# A helical minibinder against a nucleotidyltransferase domain

This site asks a binder to cover exposed hydrophobic side chains while accommodating charges of both signs around them. Burying nonpolar surface is generally favorable, but taking water away from a charged group is costly unless a partner replaces it. The target is a bacterial polymerase beta nucleotidyltransferase domain-containing protein, and the binder is a 93-residue helical minibinder. All structures and binding effects here come from computation, with nothing measured.

Target sequence: MVKKQAPEAVIKYAFFIRKKNPGIKKIYIFGSYAKGTSHQNSDIDLAVVFDHLSDSFDMQVDLMKMRRAFDTRIEPHPFSESDFNPSNPLANEVLRYGVEIV

Starting binder: EDALKAAKRSLKYKLAQMEELADEGHSPKVYFKLQRMHRQFLRQLEKLLDASEDDGEDSEENDRQLAVYKEQGRKMEKVQRRVLRRIRRLARQ

Modelled complex:
Amino acid sequence: MVKKQAPEAVIKYAFFIRKKNPGIKKIYIFGSYAKGTSHQNSDIDLAVVFDHLSDSFDMQVDLMKMRRAFDTRIEPHPFSESDFNPSNPLANEVLRYGVEIV
Amino acid sequence: EDALKAAKRSLKYKLAQMEELADEGHSPKVYFKLQRMHRQFLRQLEKLLDASEDDGEDSEENDRQLAVYKEQGRKMEKVQRRVLRRIRRLARQ
């Protein structure tokens, strides 16, 4: 169960990108939204963890394009599983404070 | 087109700033700052694309400019990755 209410558009976005990218292992909300410090106009940071990620920049561009049909506040951050550990400062924040969704 | 030229100059300047920051340090604070700068670039790119899609269908020129932005974005990612490697090296002694 997601502990914090994610906006419906974010949940729909998450299902959509999973359908398009079967290699996605986990999706988290993190940043100010997960910490409860967000405002209505704040970004909604998503960590999208892939089992294999050959080109993180191309994936990030694709994920940003897809948000247009849902909520443009969504800020996707792709990770490979190998980068998603505490030695990566951004991944560490997600692991400590993030909320897993779908 | 003139907005894309201005954005291209700003982007080149931003990349140089990121490289200088990466040379100064390899802390998590530096890494988060680099991440924020990269996100600002991606949002600017999206705004430029949105502004042009209603004005006309100059798809060939837009594709060429997008390729330029992608190249610069990959360079920004390399700077971020360089800092990440340094952080990981320190964490492993």

On the target, one helix presents F57, V61 and M64, followed by the basic K65, R67 and R68. P89 and L90 form another nonpolar patch, while D43, D45 and E75 make an acidic cluster. The binder meets these with its second and third helices. Each trial modifies the incumbent, meaning the best design so far, and is compared with it. Changes always refer to binder residues.

## The nonpolar patches and their charged borders

Trial 1. Once Q35->I/H38->L/L49->D is made, the predicted interaction with the target is severely undermined. In the incumbent's second helix, Q35 grazes target L90, H38 rests on target F57, and L49 has no stable partner. The variant yields no reliable pose, so there is no telling whether the added hydrophobic groups or the new acid are responsible.

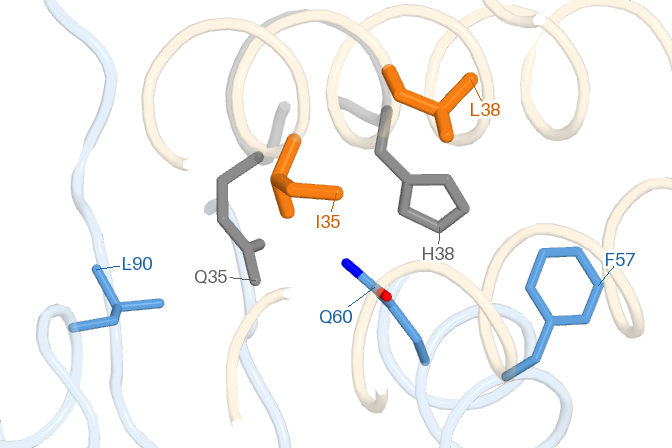
Q35->I and H38->L, laid onto the earlier design's pose near target F57, Q60 and L90, with old side chains gray, new ones orange and target residues blue. Here and below, any dashes link polar atoms that lie close in one sampled model; only those that persist from model to model count as bonds in the text.

Trial 2. The binder bearing L49->F/R74->L is predicted to stick to the target worse than the incumbent. F49 reaches target V61 and K65, which leucine did not. On the third helix, however, R74 lay against target F57 and formed salt bridges to D55 and D58, whereas L74 only brushes F57. The lost charge pairing plausibly outweighs the new packing.

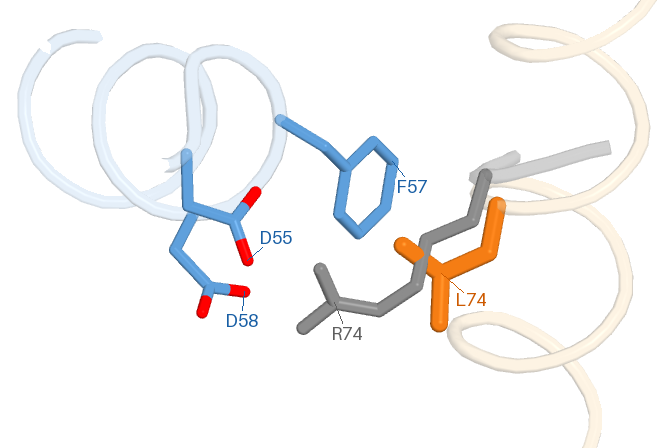
R74->L beside target D55, F57 and D58.

Trial 3. For the L42->K/R88->S variant, computed affinity falls sharply, and no dependable pose emerges. Binder L42 sat among target F57, Q60 and M64, a largely nonpolar setting where lysine would be expensive to bury. Binder R88 paired with target D83 and hydrogen-bonded to S87, a reach that serine lacks. The buried charge is a reasonable suspect, though it is not tested alone.

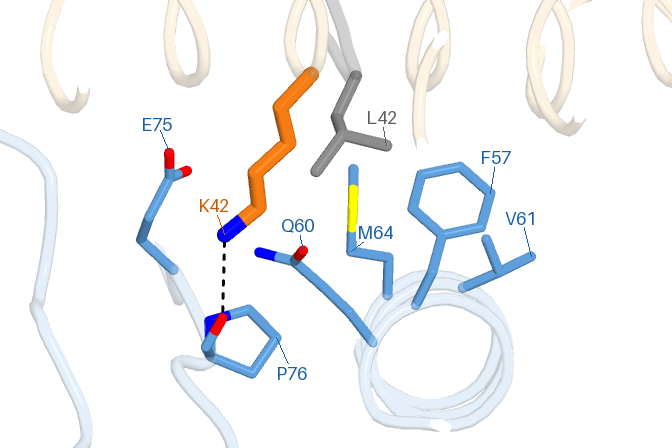
L42->K among target F57, Q60, V61 and M64.

Trial 4. The complex with the L49->K/R74->L/R88->A variant is predicted to hold together far less tightly than the incumbent's. The model cannot place this binder with confidence. The changes remove the arginines that paired with target D55, D58 and D83, and put a lysine near target K65. Lost attraction and added repulsion could both contribute.

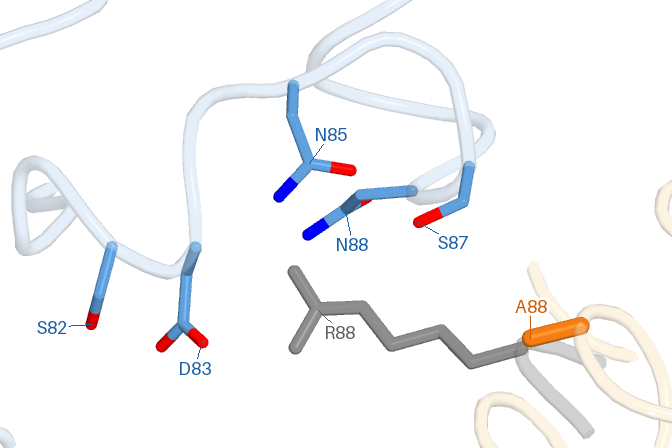
R88->A near target D83, S87 and N88.

Trial 5. With Q35->L/K70->M, the modelled interaction is strengthened. Binder L35 packs against target L90, which glutamine hardly reached. M70 keeps the lysine's contact with target F57 and adds V61. Both changes put nonpolar side chains against nonpolar surface, which probably explains the gain, even though binder R39 leaves target H77 and R74 loses target D55. This variant becomes the incumbent.

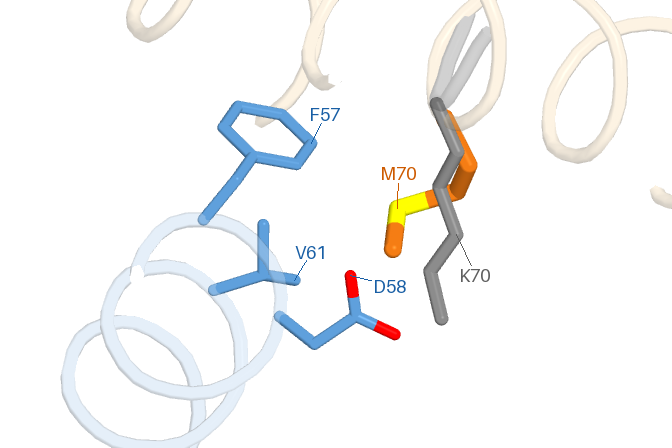
K70->M beside target F57, D58 and V61.

## Along the second helix and its neighbor

Trial 6. The binder carrying F32->I/L45->V/L49->F is expected to stick much worse than the incumbent. I32 still touches target P89 and L90, as the phenylalanine did. But binder L45 now lay on target V61 and L49 on K65, and neither replacement holds a steady contact. Binder F41 also leaves target F57, and R39 loses target D43. Smaller, beta-branched residues may fill the interface less well, and they are also poorer helix formers.

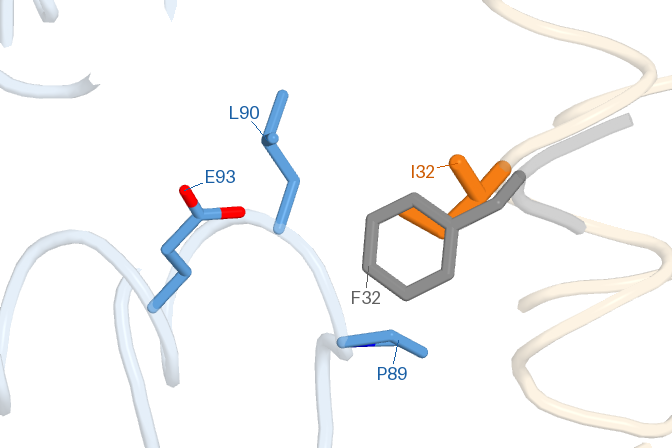
F32->I near target P89, L90 and E93.

Trial 7. For Y31->W/R74->Y, predicted affinity drops relative to the incumbent. W31 lies on target P89 just as tyrosine did, finding no new partner. Y74 stays against target F57 and hydrogen-bonds to D58, but that neutral bond replaces a salt bridge. Together with trial 2, this suggests that position 74 benefits from a positive charge.

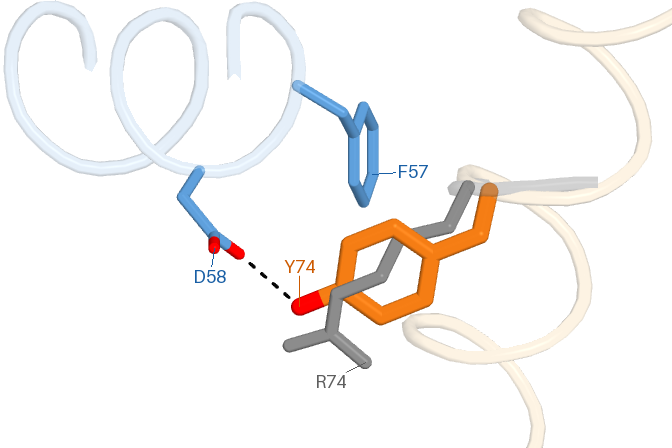
R74->Y beside target F57 and D58.

Trial 8. The Y31->D/R43->Y variant forms a far weaker predicted complex than the incumbent, with no trustworthy pose. Binder Y31 offered an aromatic face to target P89, a pairing that proline often favors and aspartate cannot imitate. Binder R43 formed a salt bridge with target D43, which tyrosine cannot supply. Either loss could matter.

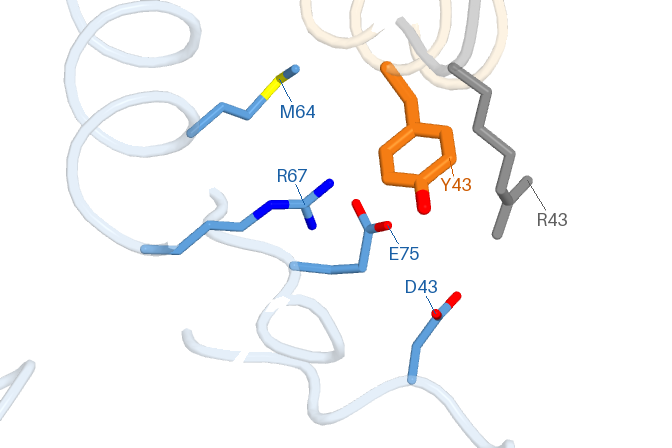
R43->Y, laid onto the earlier design's pose near target D43, M64, R67 and E75.

Trial 9. Once F32->R/L49->Y is made, the computed interaction is badly undermined. Binder F32 covered target P89 and L90, while R32 just skims P89. Y49 keeps the leucine's contact with target K65. The likelier cause is therefore position 32, where a charged group replaces the ring covering a nonpolar patch.

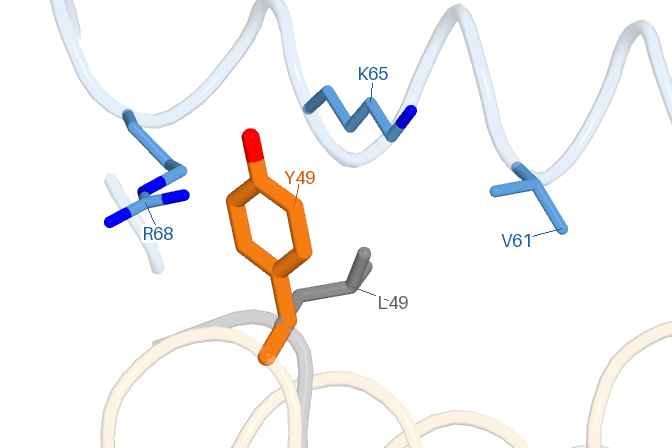
L49->Y near target V61, K65 and R68.

Trial 10. The binder with Y31->H/L42->V/E77->N is predicted to grip the target far worse than the incumbent. H31 remains on target P89, but shortening L42 to valine gives up target F57 and Q60, leaving only M64. Binder N77 keeps a hydrogen bond to target S56 and still touches F57, yet loses the glutamate's bond to the F57 backbone. Thinner coverage around this target helix may explain the decline.

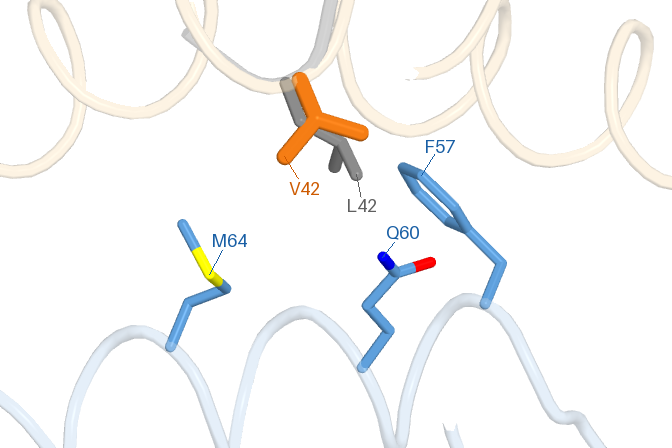
L42->V beside target F57, Q60 and M64.

## The polar rim and the scaffold behind it

Trial 11. For R39->H/E77->R, modelled affinity stays about level. Binder H39 trades the arginine's salt bridges to target D43 and D45 for packing against E75. Binder R77 retains target S56 and F57, and gains a hydrogen bond to Q60 while losing the one to the F57 backbone. Both positions may be tolerant, or a gain may offset a loss. The incumbent stays.

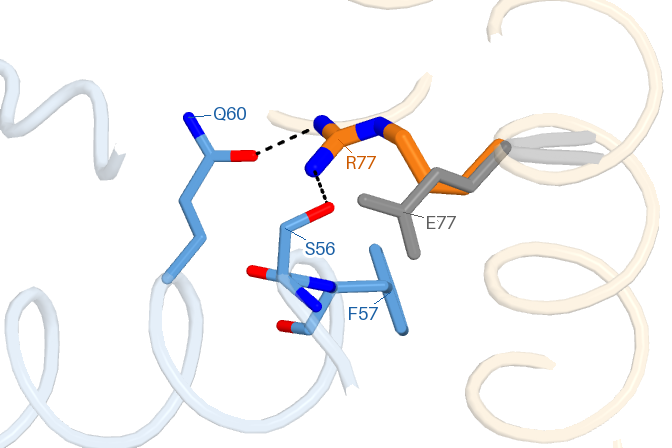
E77->R beside target S56, F57 and Q60.

Trial 12. The complex with the E53->H/I87->L variant is computed to be about as tight as the incumbent's. Binder H53 replaces a salt bridge to target R68 with a hydrogen bond and packing. Binder L87 sits on target P89 as isoleucine did, although neighboring R88 loses target S87. These edge positions seem to accept substitutes that keep the same partners, and the changes are not retained.

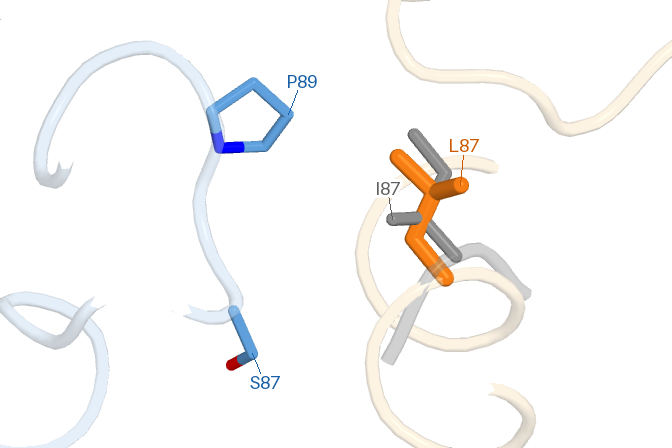
I87->L near target S87 and P89.

Trial 13. Making E46->D/R88->Q strengthens the predicted interaction. Binder D46 preserves the glutamate's packing on target M64 and its salt bridge to R67. Binder Q88 keeps its hydrogen bond and packing with target S87, but gives up the arginine's links to D83 and the S82 backbone. The contacts do not explain the gain, although shorter side chains may cost less to immobilize. The arginine at 88 is evidently dispensable here, and both changes enter the incumbent.

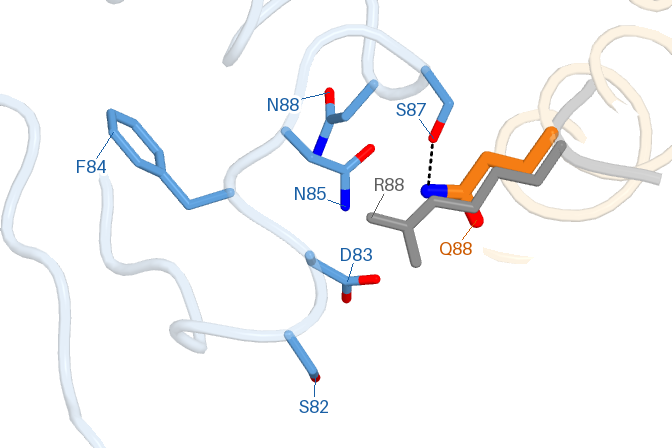
R88->Q near target S82, D83 and S87.

Trial 14. The binder bearing H38->I/L49->F is expected to stick about as well as the incumbent. I38 loses the histidine's packing on target F57 and hydrogen bond to Q60, while F49 adds target V61 to K65. Other contacts shift too: binder R39, R43 and L45 gain target H77, E75 and F57 respectively, while binder D46 leaves M64 and E77 loosens around S56 and F57. The exchanges appear to balance, and the incumbent stands.

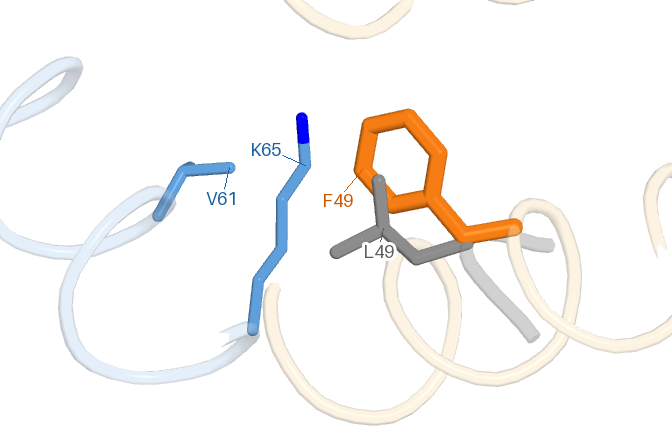
L49->F beside target V61 and K65.

Trial 15. For K5->E/L21->V/A51->R, predicted affinity rises. Positions 5 and 21 lie in the binder's first helix and 51 in its second, and none touches the target steadily before or after. Contacts cannot account for this result, though an indirect effect on the fold or its electrostatics is possible. All three changes are carried forward.

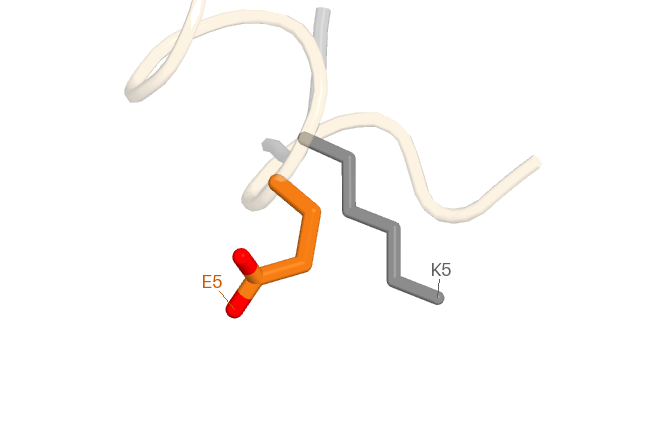
K5->E, with no target residue close enough to be drawn.

## The faces opposite target L90 and V61

Trial 16. The L35->Q/L49->F variant forms a looser modelled complex than the incumbent. Binder Q35 hydrogen-bonds to target H77 instead of packing on L90. F49 again adds target V61, and binder L42 picks up F57, but binder H38 loses its bond to target Q60 and D54 its salt bridge to R68. The result is consistent with L90 preferring a nonpolar neighbor, as in trial 5.

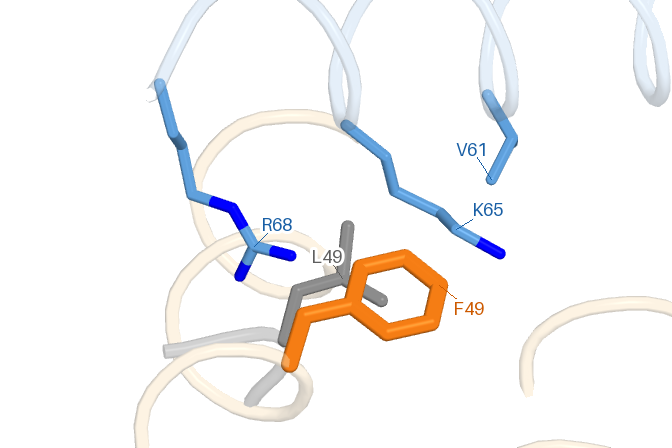
L49->F near target V61, K65 and R68.

Trial 17. Once L35->M/M70->L is made, the predicted interaction weakens. Binder M35 still meets target L90, and L70 keeps target F57 and V61 but lacks the methionine's contact with D58. Binder H38 and L42 both lose target Q60, and D54 loses R68. Since both replacements are hydrophobic, shape probably matters as well.

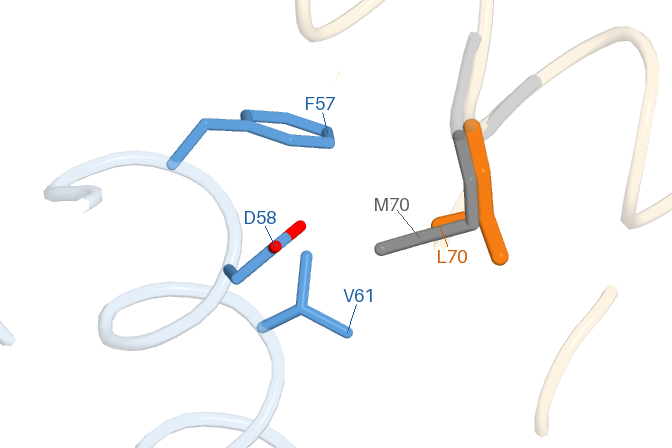
M70->L beside target F57, D58 and V61.

Trial 18. The binder bearing L35->I/L49->F is computed to stick worse than the incumbent. I35 stays on target L90, and F49 spans target V61 and K65. Binder R39, L42 and R43 gain target H77, F57 and E75 respectively, while H38 loses target Q60, D46 loses M64, and D54 loses R68. Isoleucine's branching or phenylalanine's bulk may shift how the helix sits, and the added contacts do not seem to compensate.

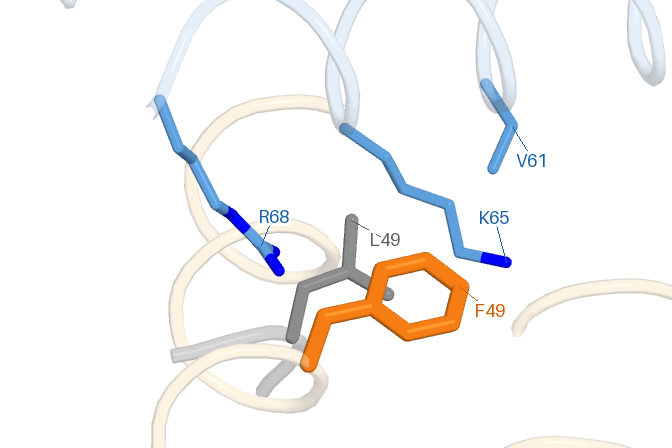
L49->F with target V61, K65 and R68.

## What the target favors

The best design comes from trial 15 and is predicted to bind far better than the start, with a confidently modelled interface. It carries K5->E/L21->V/Q35->L/E46->D/A51->R/K70->M/R88->Q.

Final binder: EDALEAAKRSLKYKLAQMEEVADEGHSPKVYFKLLRMHRQFLRQLDKLLDRSEDDGEDSEENDRQLAVYMEQGRKMEKVQRRVLRRIQRLARQ

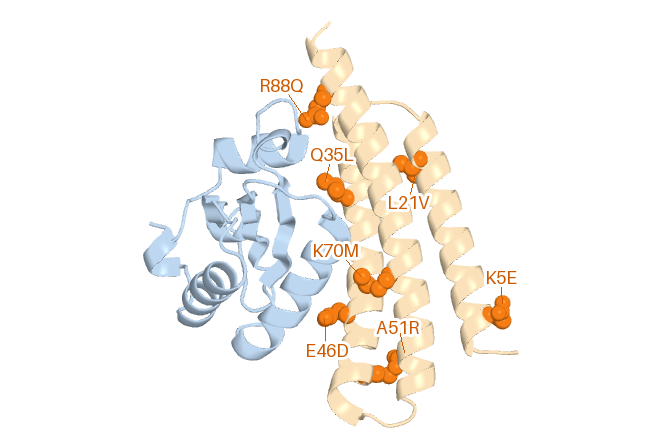
The whole final complex, with the target pale blue, the binder pale orange and side chains that differ from the start as orange spheres.

Because every trial combines changes, preferences at single positions are inferences. The predictions favor well-fitted nonpolar cover on both patches. At target P89 and L90, that means aromatics at binder 31 and 32, leucine at 35 and an aliphatic residue at 87. Along target F57 to M64, it means F41, a full-length leucine at 42 and flexible methionine at 70.

Around these, the predictions favor arginine at binder 74 for target D58, arginine at 43 for target D43, and acids at 46, 50 and 54 for target R67 and R68. Glutamine serves at binder 88, and positions 38, 39, 53 and 77 show some latitude.

The models argue against charges at binder 31, 32, 42 or 49, smaller branched residues at 32, 42 or 45, and a neutral residue at 74. Extra bulk at 49 often adds contact, yet no variant carrying it improves predicted binding.